A phenylalanine, set between two glycines in a loop, was the most distinctive residue of the site on the target, a DUF7352 domain-containing protein from Marinospirillum. The binder was an antibody Fv. All structures and outcomes described here were computed predictions, untested by experiment.

The target sequence was: MKTVHKFRLECGGALNSLKLRKGFRLVHSEYLVTEKAVFVWIEVPLDLSLPEVQLKLRVFRTGEAIPRNFSYLSSAVDGFGPEAYHIYSLEAQDLVMGQVA

The starting antibody was: VH: DVQLQESGPSLVKPSQTLSLTCSVTGDSISNGVWSWIRKFPGNRLEYMGYVFDSRFTRYNPSLKSRISITRDTSKNQYYLDLNSVTTEDTATYYCANEGYGYWGQGTLVTVSA VL: DIVLTQSPATLSVTPGNSVSLSCRASQSVSNRLHWYQQKSHESPRLLIKYVSQRMSGIPSRFRGRGRGTRFRLSINSVETEDFGMYFCQQSSSSSLTFGGGTKLEIK

Predicted starting complex, target first:
Amino acid sequence: MKTVHKFRLECGGALNSLKLRKGFRLVHSEYLVTEKAVFVWIEVPLDLSLPEVQLKLRVFRTGEAIPRNFSYLSSAVDGFGPEAYHIYSLEAQDLVMGQVA
Amino acid sequence: DVQLQESGPSLVKPSQTLSLTCSVTGDSISNGVWSWIRKFPGNRLEYMGYVFDSRFTRYNPSLKSRISITRDTSKNQYYLDLNSVTTEDTATYYCANEGYGYWGQGTLVTVSA
Amino acid sequence: DIVLTQSPATLSVTPGNSVSLSCRASQSVSNRLHWYQQKSHESPRLLIKYVSQRMSGIPSRFRGRGRGTRFRLSINSVETEDFGMYFCQQSSSSSLTFGGGTKLEIK
Repeated sequence: MKTVHKFRLECGGALNSLKLRKGFRLVHSEYLVTEKAVFVWIEVPLDLSLPEVQLKLRVFRTGEAIPRNFSYLSSAVDGFGPEAYHIYSLEAQDLVMGQVA
Repeated sequence: DVQLQESGPSLVKPSQTLSLTCSVTGDSISNGVWSWIRKFPGNRLEYMGYVFDSRFTRYNPSLKSRISITRDTSKNQYYLDLNSVTTEDTATYYCANEGYGYWGQGTLVTVSA
Repeated sequence: DIVLTQSPATLSVTPGNSVSLSCRASQSVSNRLHWYQQKSHESPRLLIKYVSQRMSGIPSRFRGRGRGTRFRLSINSVETEDFGMYFCQQSSSSSLTFGGGTKLEIK
């Protein structure tokens, strides 16, 4: 069994940390003009035996430099526009994962 | 000051490909979402699709197998290709960034034998 | 696809009078509803985005309201430059759609 949660992401260089049950999946992202923020919809397992992990996300505008330790997840793009926003995750370090396990 | 201008043929024969260019001045196309919209005789507007980059291009489902929208950032242009046209594709074609309110002046394309 | 139904199809008005144009959506579009004007031989002109946000340079006599499935564009004290076609557009779904339009003409 699964559910979908909506999360607000702060723009402008902030590192957004989300605590999510392992097995989560990003299913949609959108810039909400009335909120002046990017939102992500994330599918999460309802199985409480699964561990939680930290997903660290940063929002980049088009043309902004993206550090090598970030991996692409999604973009908030729609046909009305006018611009797009890109969501990247900070890649975990091995030592951090060893501590969580 | 941003300006969009459509260019291409005004007459295309049935079964051919309609190809149009939108030239953008005053801003870079790499930072925006760029659309094609057409207006049929009788004042009906149809959204055709948009391009942001090669991964983020979206088409109206009614056109899905016939349409391609691409861009060339080095020329600051984006393009419409509509395959296998019929007389029903006769329309005025506009390029636009709708959220900014930027529209080209439109180009009438007639599909006729 | 979300169908937008505009009414009336034609609206005849004497300059100086006020009018209200209707746009109804087949399902909720939230606040993602936009209004355009198109005069003869011109490109569409975005008047109002997101129901009520007037674009820069649009006179205050143009006002939008509504939410969900029912939306209206009001024009107070119509001027001769206002005659033409008016379209609503939704951007709530990945397949953006326009209404069929209302022609505003001189009475």

Residues were numbered sequentially along each chain, not by an antibody convention. The phenylalanine, target Phe80, lay between the third heavy-chain loop and the light chain. Each candidate was compared with the baseline, the best design up to that point.

The first candidate swapped heavy-chain phenylalanine 52 to isoleucine and glycine 99 to tyrosine. Phe52 had rested against target Thr62, Val77, Ala84 and His86, while Gly99 shared a backbone hydrogen bond with target Phe80. On this prediction, the pair made binding far weaker. No reliable pose emerged, so contacts could not explain the loss.

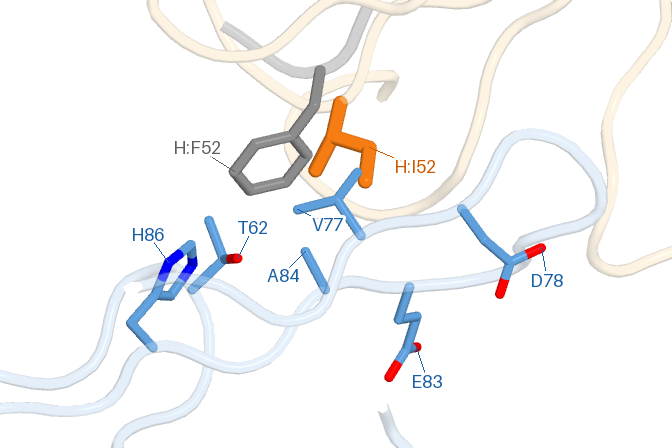
Heavy-chain phenylalanine 52 to isoleucine, overlaid on the baseline pose, with the old side chain gray, the new one orange, and target Thr62, Val77, Ala84 and His86 blue. Throughout, dashed lines are the polar contacts of just the one model drawn; the text counts only contacts that most of the models share.

Heavy-chain phenylalanine 56 to tryptophan came with heavy-chain asparagine 97 to histidine. Phe56 had touched target Tyr72, Ser75 and Val77, and Asn97 had hydrogen-bonded to the backbone of target Pro82. With these swaps, the target was expected to find the antibody a much looser partner. The pose was uncertain, though either larger side chain might have crowded the interface.

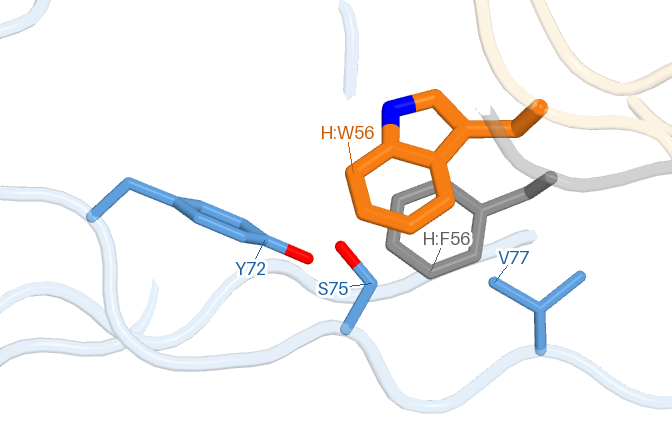
Heavy-chain phenylalanine 56 to tryptophan, overlaid near target Tyr72, Ser75 and Val77.

Heavy-chain serine 30 to glycine was then paired with heavy-chain phenylalanine 52 to isoleucine. Ser30 had only grazed target Thr62, part of the patch under Phe52. Introducing both gave a steep decline in predicted binding, with no dependable pose. Sharing Ile52 with the first candidate cast suspicion on the lost ring, without isolating it.

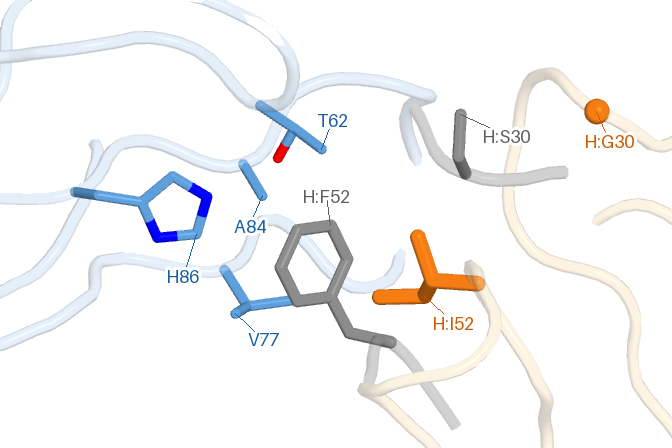
Heavy-chain phenylalanine 52 to isoleucine and serine 30 to glycine, with target Thr62, Val77, Ala84 and His86.

The next candidate swapped heavy-chain glycine 32 to serine and light-chain arginine 32 to lysine. The glycine had brushed target Pro82, and the arginine had formed salt bridges with target Glu30 and Asp78. The prediction flagged an affinity gain, and this became the baseline. Ser32 still only brushed the proline, and Lys32 bridged to Glu30 alone. Heavy-chain Arg55 no longer packed against target Tyr72, and heavy-chain Asn97 lost its hold on target Pro82, so the contacts did not explain the gain.

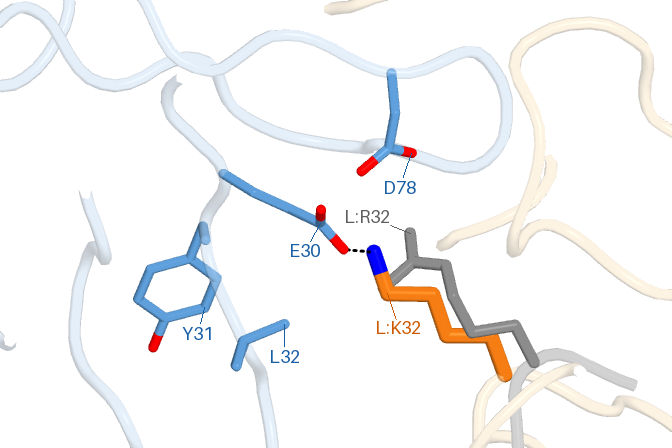
Light-chain arginine 32 to lysine, with target Glu30 and Asp78.

Heavy-chain serine 35 to valine accompanied heavy-chain tyrosine 50 to leucine. Ser35 had hydrogen-bonded to the backbone of target Gly79, and Tyr50 had lain along target Val77, Asp78 and Gly79. As modelled, the swaps made binding much weaker and left the pose unresolved. Valine lacks a hydroxyl and leucine a flat ring, and either absence could have mattered.

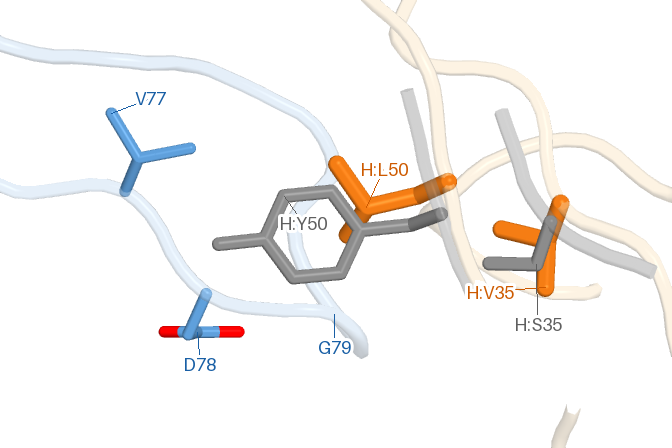
Heavy-chain tyrosine 50 to leucine and serine 35 to valine, overlaid near target Val77, Asp78 and Gly79.

Another candidate swapped heavy-chain glutamate 98 to tyrosine and glycine 99 to arginine. Both originals had met target Phe80, the first by packing and the second through its backbone. With these built in, the antibody was predicted to be a far looser partner. It could not be placed with confidence, perhaps because so much bulk did not fit beside Phe80.

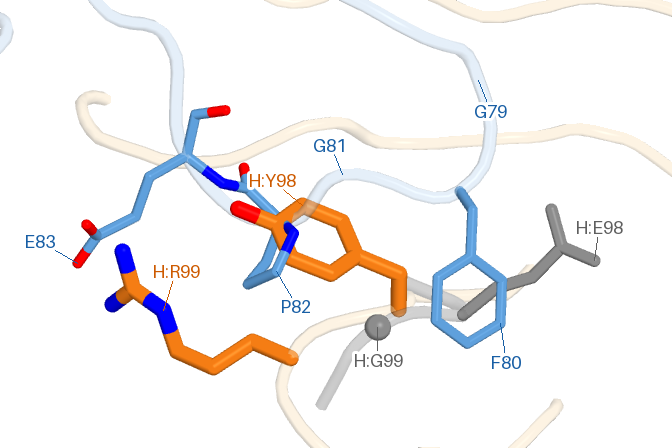
Heavy-chain glutamate 98 to tyrosine and glycine 99 to arginine, overlaid near target Gly79 through Glu83.

Heavy-chain asparagine 31 to valine was tried with light-chain tyrosine 50 to phenylalanine. The asparagine had leaned on target Thr62, and the tyrosine on target Val33 and Phe80. Introducing them brought a large decline in computed binding. No trustworthy pose showed whether the branched valine or the missing tyrosine hydroxyl was responsible.

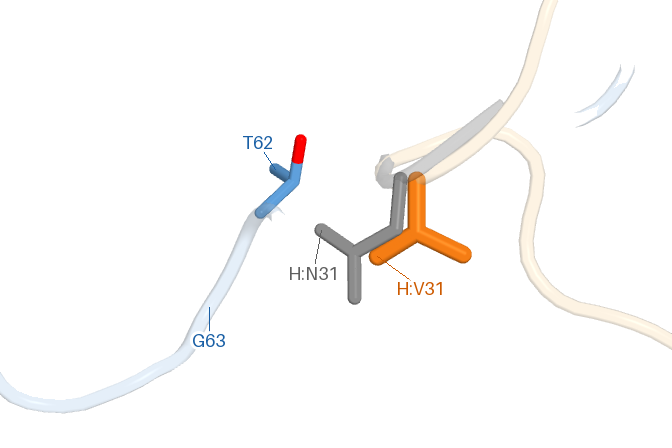
Heavy-chain asparagine 31 to valine, overlaid near target Thr62 and Gly63.

Next came heavy-chain asparagine 31 to aspartate and tyrosine 100 to isoleucine. Asn31 had touched target Thr62, while Tyr100 had packed against target Pro82 and hydrogen-bonded to target Glu83. The prediction flagged a large affinity loss and gave no firm pose. Added negative charge near an acidic site, or removal of the tyrosine's ring and hydroxyl, might have been the cause.

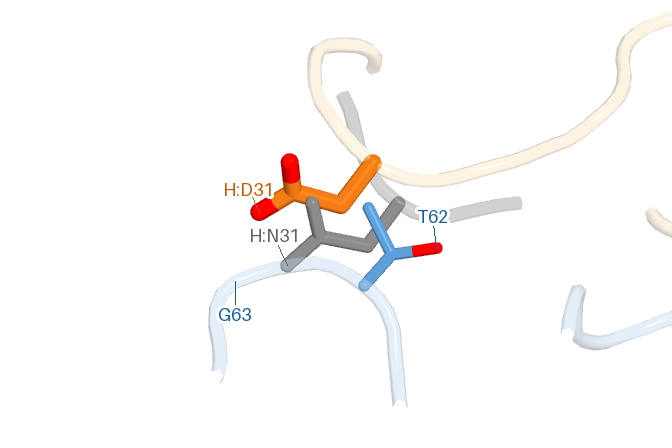
Heavy-chain asparagine 31 to aspartate, overlaid near target Thr62 and Gly63.

Heavy-chain asparagine 31 to tyrosine was combined with heavy-chain glutamate 98 to leucine. The old residues had met target Thr62 and Phe80, respectively. On this prediction, binding grew stronger, and both swaps were carried forward. Tyr31 reached target Gly63 as well as Thr62, and Leu98 stayed against Phe80. Light-chain Leu46 and Leu96 lost their packing with Phe80, as did heavy-chain Val33 with target Gly81. A broader ring at 31, a nonpolar neighbour for the phenylalanine, or both plausibly outweighed those losses.

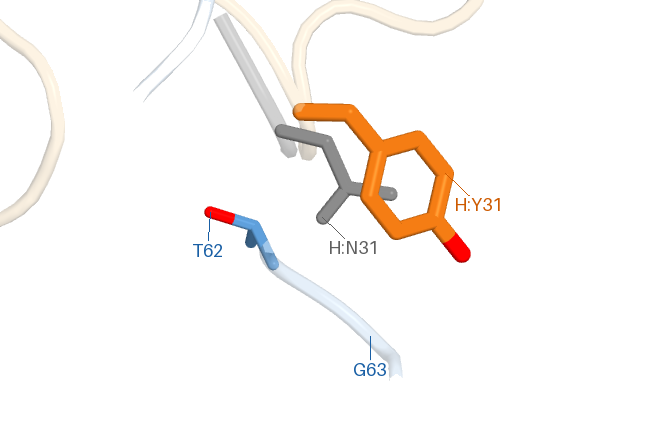
Heavy-chain asparagine 31 to tyrosine, with target Thr62 and Gly63.

The following candidate swapped heavy-chain tyrosine 50 to asparagine and phenylalanine 52 to threonine. Together their rings had covered target Val77 through Gly79, plus Thr62, Ala84 and His86. The target was expected to find this antibody a much looser partner. The pose shifted, with Asn50 only skimming Gly79 and Thr52 scarcely reaching Ala84. Light-chain Met or Leu contacts aside, the small polar side chains probably left this surface underpacked: heavy-chain Tyr31 came off target Thr62 and heavy-chain Phe56 off Val77, although light-chain Leu96 regained target Phe80.

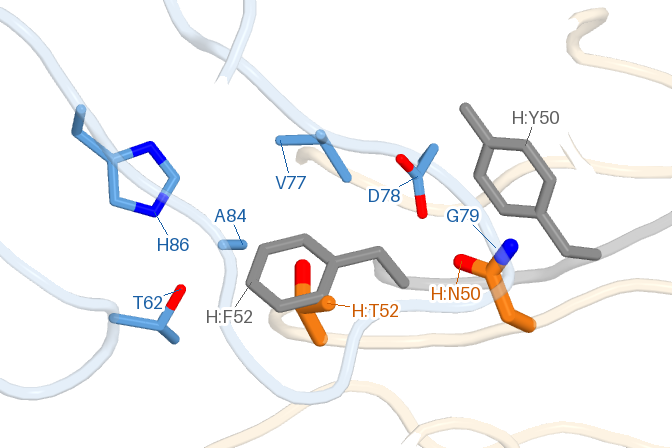
Heavy-chain phenylalanine 52 to threonine and tyrosine 50 to asparagine, with target Val77, Gly79, Ala84 and His86.

Heavy-chain tyrosine 50 to asparagine was also paired with light-chain lysine 32 to arginine. The tyrosine had spanned target Val77 through Gly79, and the lysine had bridged to target Glu30. Introducing these gave a decline in predicted binding. Arg32 added a salt bridge to target Asp78 and a hydrogen bond to the backbone of target Tyr31, and light-chain Leu96 regained target Phe80, but Asn50 hardly met Asp78 and Gly79. The added contacts apparently could not replace the ring. The milder loss than in the preceding candidate also suggested a benefit from keeping heavy-chain Phe52.

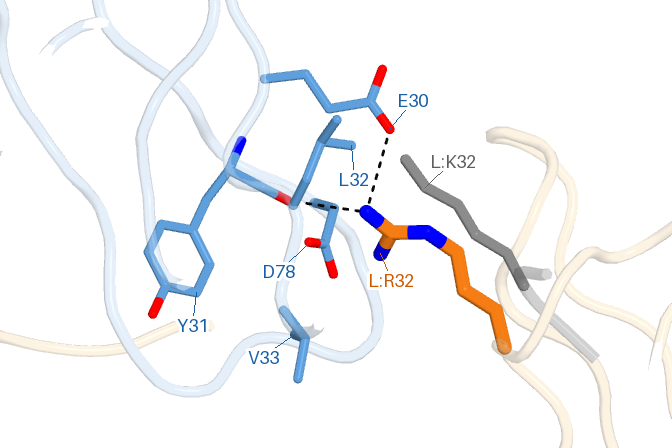
Light-chain lysine 32 to arginine, with target Glu30, Tyr31 and Asp78.

Heavy-chain tyrosine 50 to histidine and glycine 99 to asparagine altered the ring along target Val77 through Gly79 and the backbone partner of target Phe80. The prediction flagged a large affinity loss, without a credible pose. Histidine might have covered too little surface, or the loop might have needed glycine's flexibility.

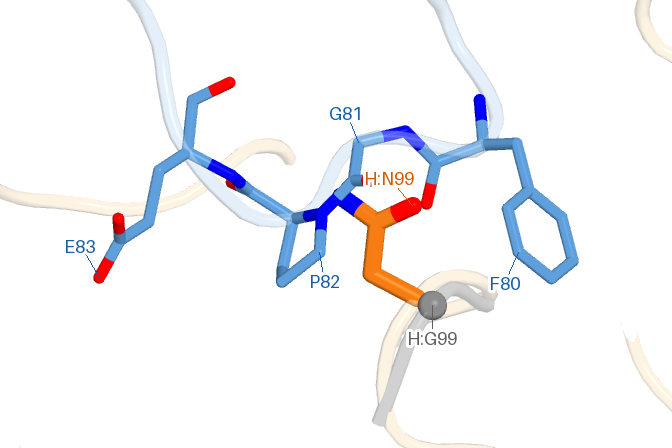
Heavy-chain glycine 99 to asparagine, overlaid near target Phe80 through Glu83.

A further candidate swapped heavy-chain leucine 98 to aspartate and tyrosine 100 to phenylalanine. Leu98 had pressed against target Phe80, and Tyr100 had engaged target Pro82 and Glu83. As computed, binding became far weaker, and the pose was in doubt. A short, charged side chain beside Phe80 or loss of the hydrogen bond to Glu83 could have accounted for it.

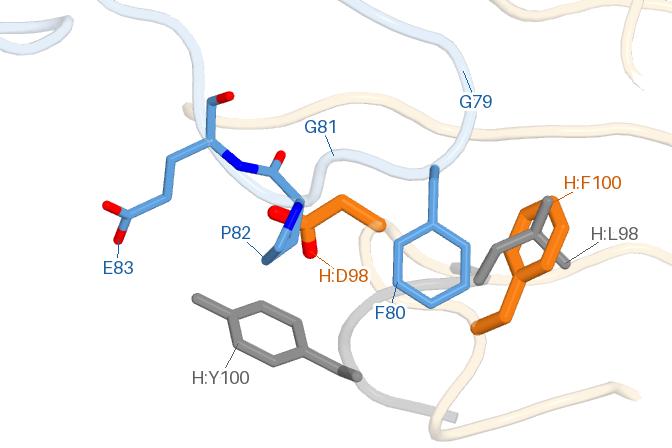
Heavy-chain tyrosine 100 to phenylalanine and leucine 98 to aspartate, overlaid near target Gly79 through Glu83.

Heavy-chain arginine 55 to glycine came with heavy-chain glycine 99 to arginine. Arg55 had lightly touched target Tyr72, and Gly99 had bonded to the backbone of target Phe80. With both in place, the antibody was modelled as a much looser partner, with no settled pose. Every candidate replacing Gly99 had fared similarly, suggesting little room for a side chain there, although none changed it alone.

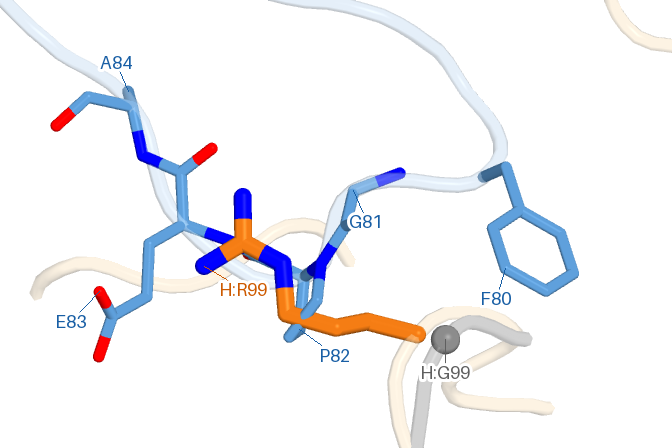
Heavy-chain glycine 99 to arginine, overlaid near target Phe80 through Ala84.

Light-chain glutamine 53 to methionine was joined by light-chain leucine 96 to methionine. Gln53 had grazed target Val33 and Thr34, and Leu96 had rested on target Gly79. Introducing them improved predicted binding, and the candidate became the baseline. Met53 packed against target Val33, while Met96 reached both Gly79 and Phe80. Flexible, nonpolar methionine probably suited these hydrophobic surfaces, though neither swap could be credited separately.

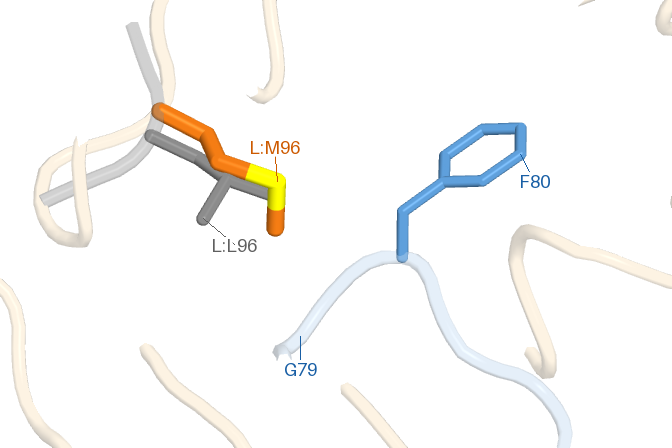
Light-chain leucine 96 to methionine, with target Gly79 and Phe80.

Then came heavy-chain serine 32 to tyrosine and phenylalanine 56 to valine. Ser32 had brushed target Pro82, and Phe56 had covered target Ser75 and Val77. The prediction flagged a large affinity loss. Tyr32 packed against target Pro82 and Glu83, but Val56 kept only Val77. Either the new packing failed to repay the lost ring, it seemed, or the tyrosine itself fitted poorly.

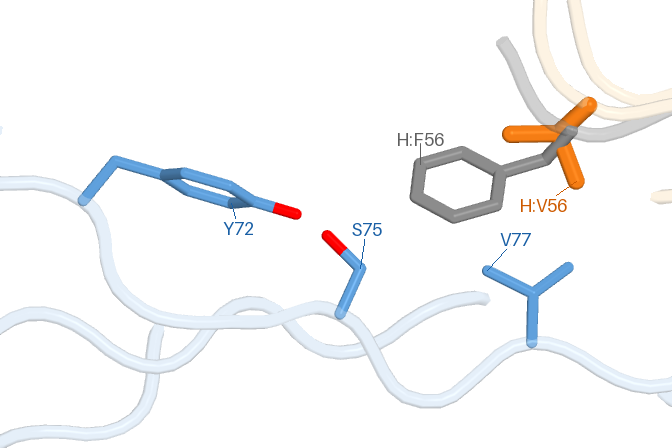
Heavy-chain phenylalanine 56 to valine, with target Tyr72, Ser75 and Val77.

Heavy-chain tyrosine 31 to leucine was paired with light-chain tyrosine 50 to lysine. The first tyrosine had lain on target Thr62 and Gly63, the second on target Val33 and Phe80. On this prediction, the swaps made binding far weaker. Leu31 kept only Thr62, and Lys50 only Val33. Hydrogen bonds from heavy-chain Tyr100 to target Glu83 and from light-chain Asn31 to target Thr34 disappeared, as did the packing of light-chain Met53 against target Val33. One or both rings had probably steadied the surrounding interface.

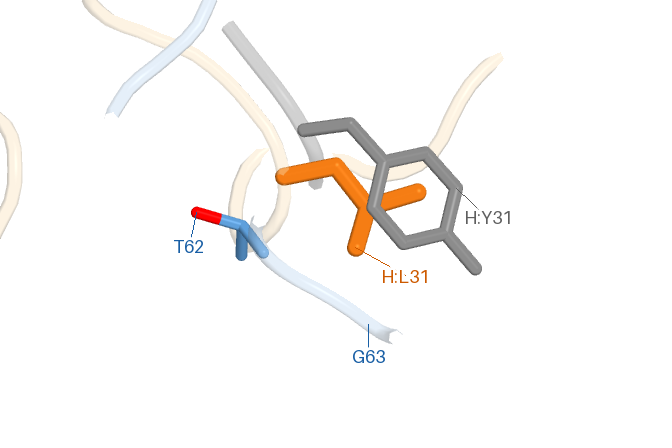
Heavy-chain tyrosine 31 to leucine, with target Thr62 and Gly63.

The best design overall carried heavy-chain Tyr31, Ser32 and Leu98 with light-chain Lys32, Met53 and Met96. It had a confidently modelled interface and was predicted to bind far better than the starting antibody.

Its sequence was: VH: DVQLQESGPSLVKPSQTLSLTCSVTGDSISYSVWSWIRKFPGNRLEYMGYVFDSRFTRYNPSLKSRISITRDTSKNQYYLDLNSVTTEDTATYYCANLGYGYWGQGTLVTVSA VL: DIVLTQSPATLSVTPGNSVSLSCRASQSVSNKLHWYQQKSHESPRLLIKYVSMRMSGIPSRFRGRGRGTRFRLSINSVETEDFGMYFCQQSSSSSMTFGGGTKLEIK

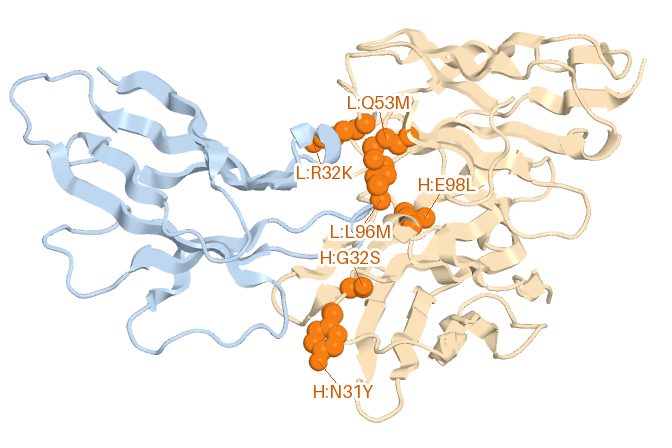
The whole final complex, with the target pale blue, the antibody pale orange and side chains differing from the start as orange spheres.

For this target, the predictions favored close packing around Phe80, supplied by heavy-chain Leu98 and light-chain His34, Lys49, Tyr50, Ser91 and Met96, with heavy-chain Gly99 bonding to its backbone. They favored aromatic side chains at heavy-chain 31, 50, 52 and 56 over the surface around target Thr62 and Val77, and a tyrosine at heavy-chain 100 to meet target Pro82 and Glu83. Light-chain lysine at 32 suited target Glu30, and methionine at 53 suited target Val33.

Because swaps came in pairs, these preferences remained inferences. With that caution, the predictions argued against adding a side chain at heavy-chain 99, putting aspartate at heavy-chain 98, shrinking the interface rings or removing their hydroxyls, and expecting an extra salt bridge to replace aromatic packing.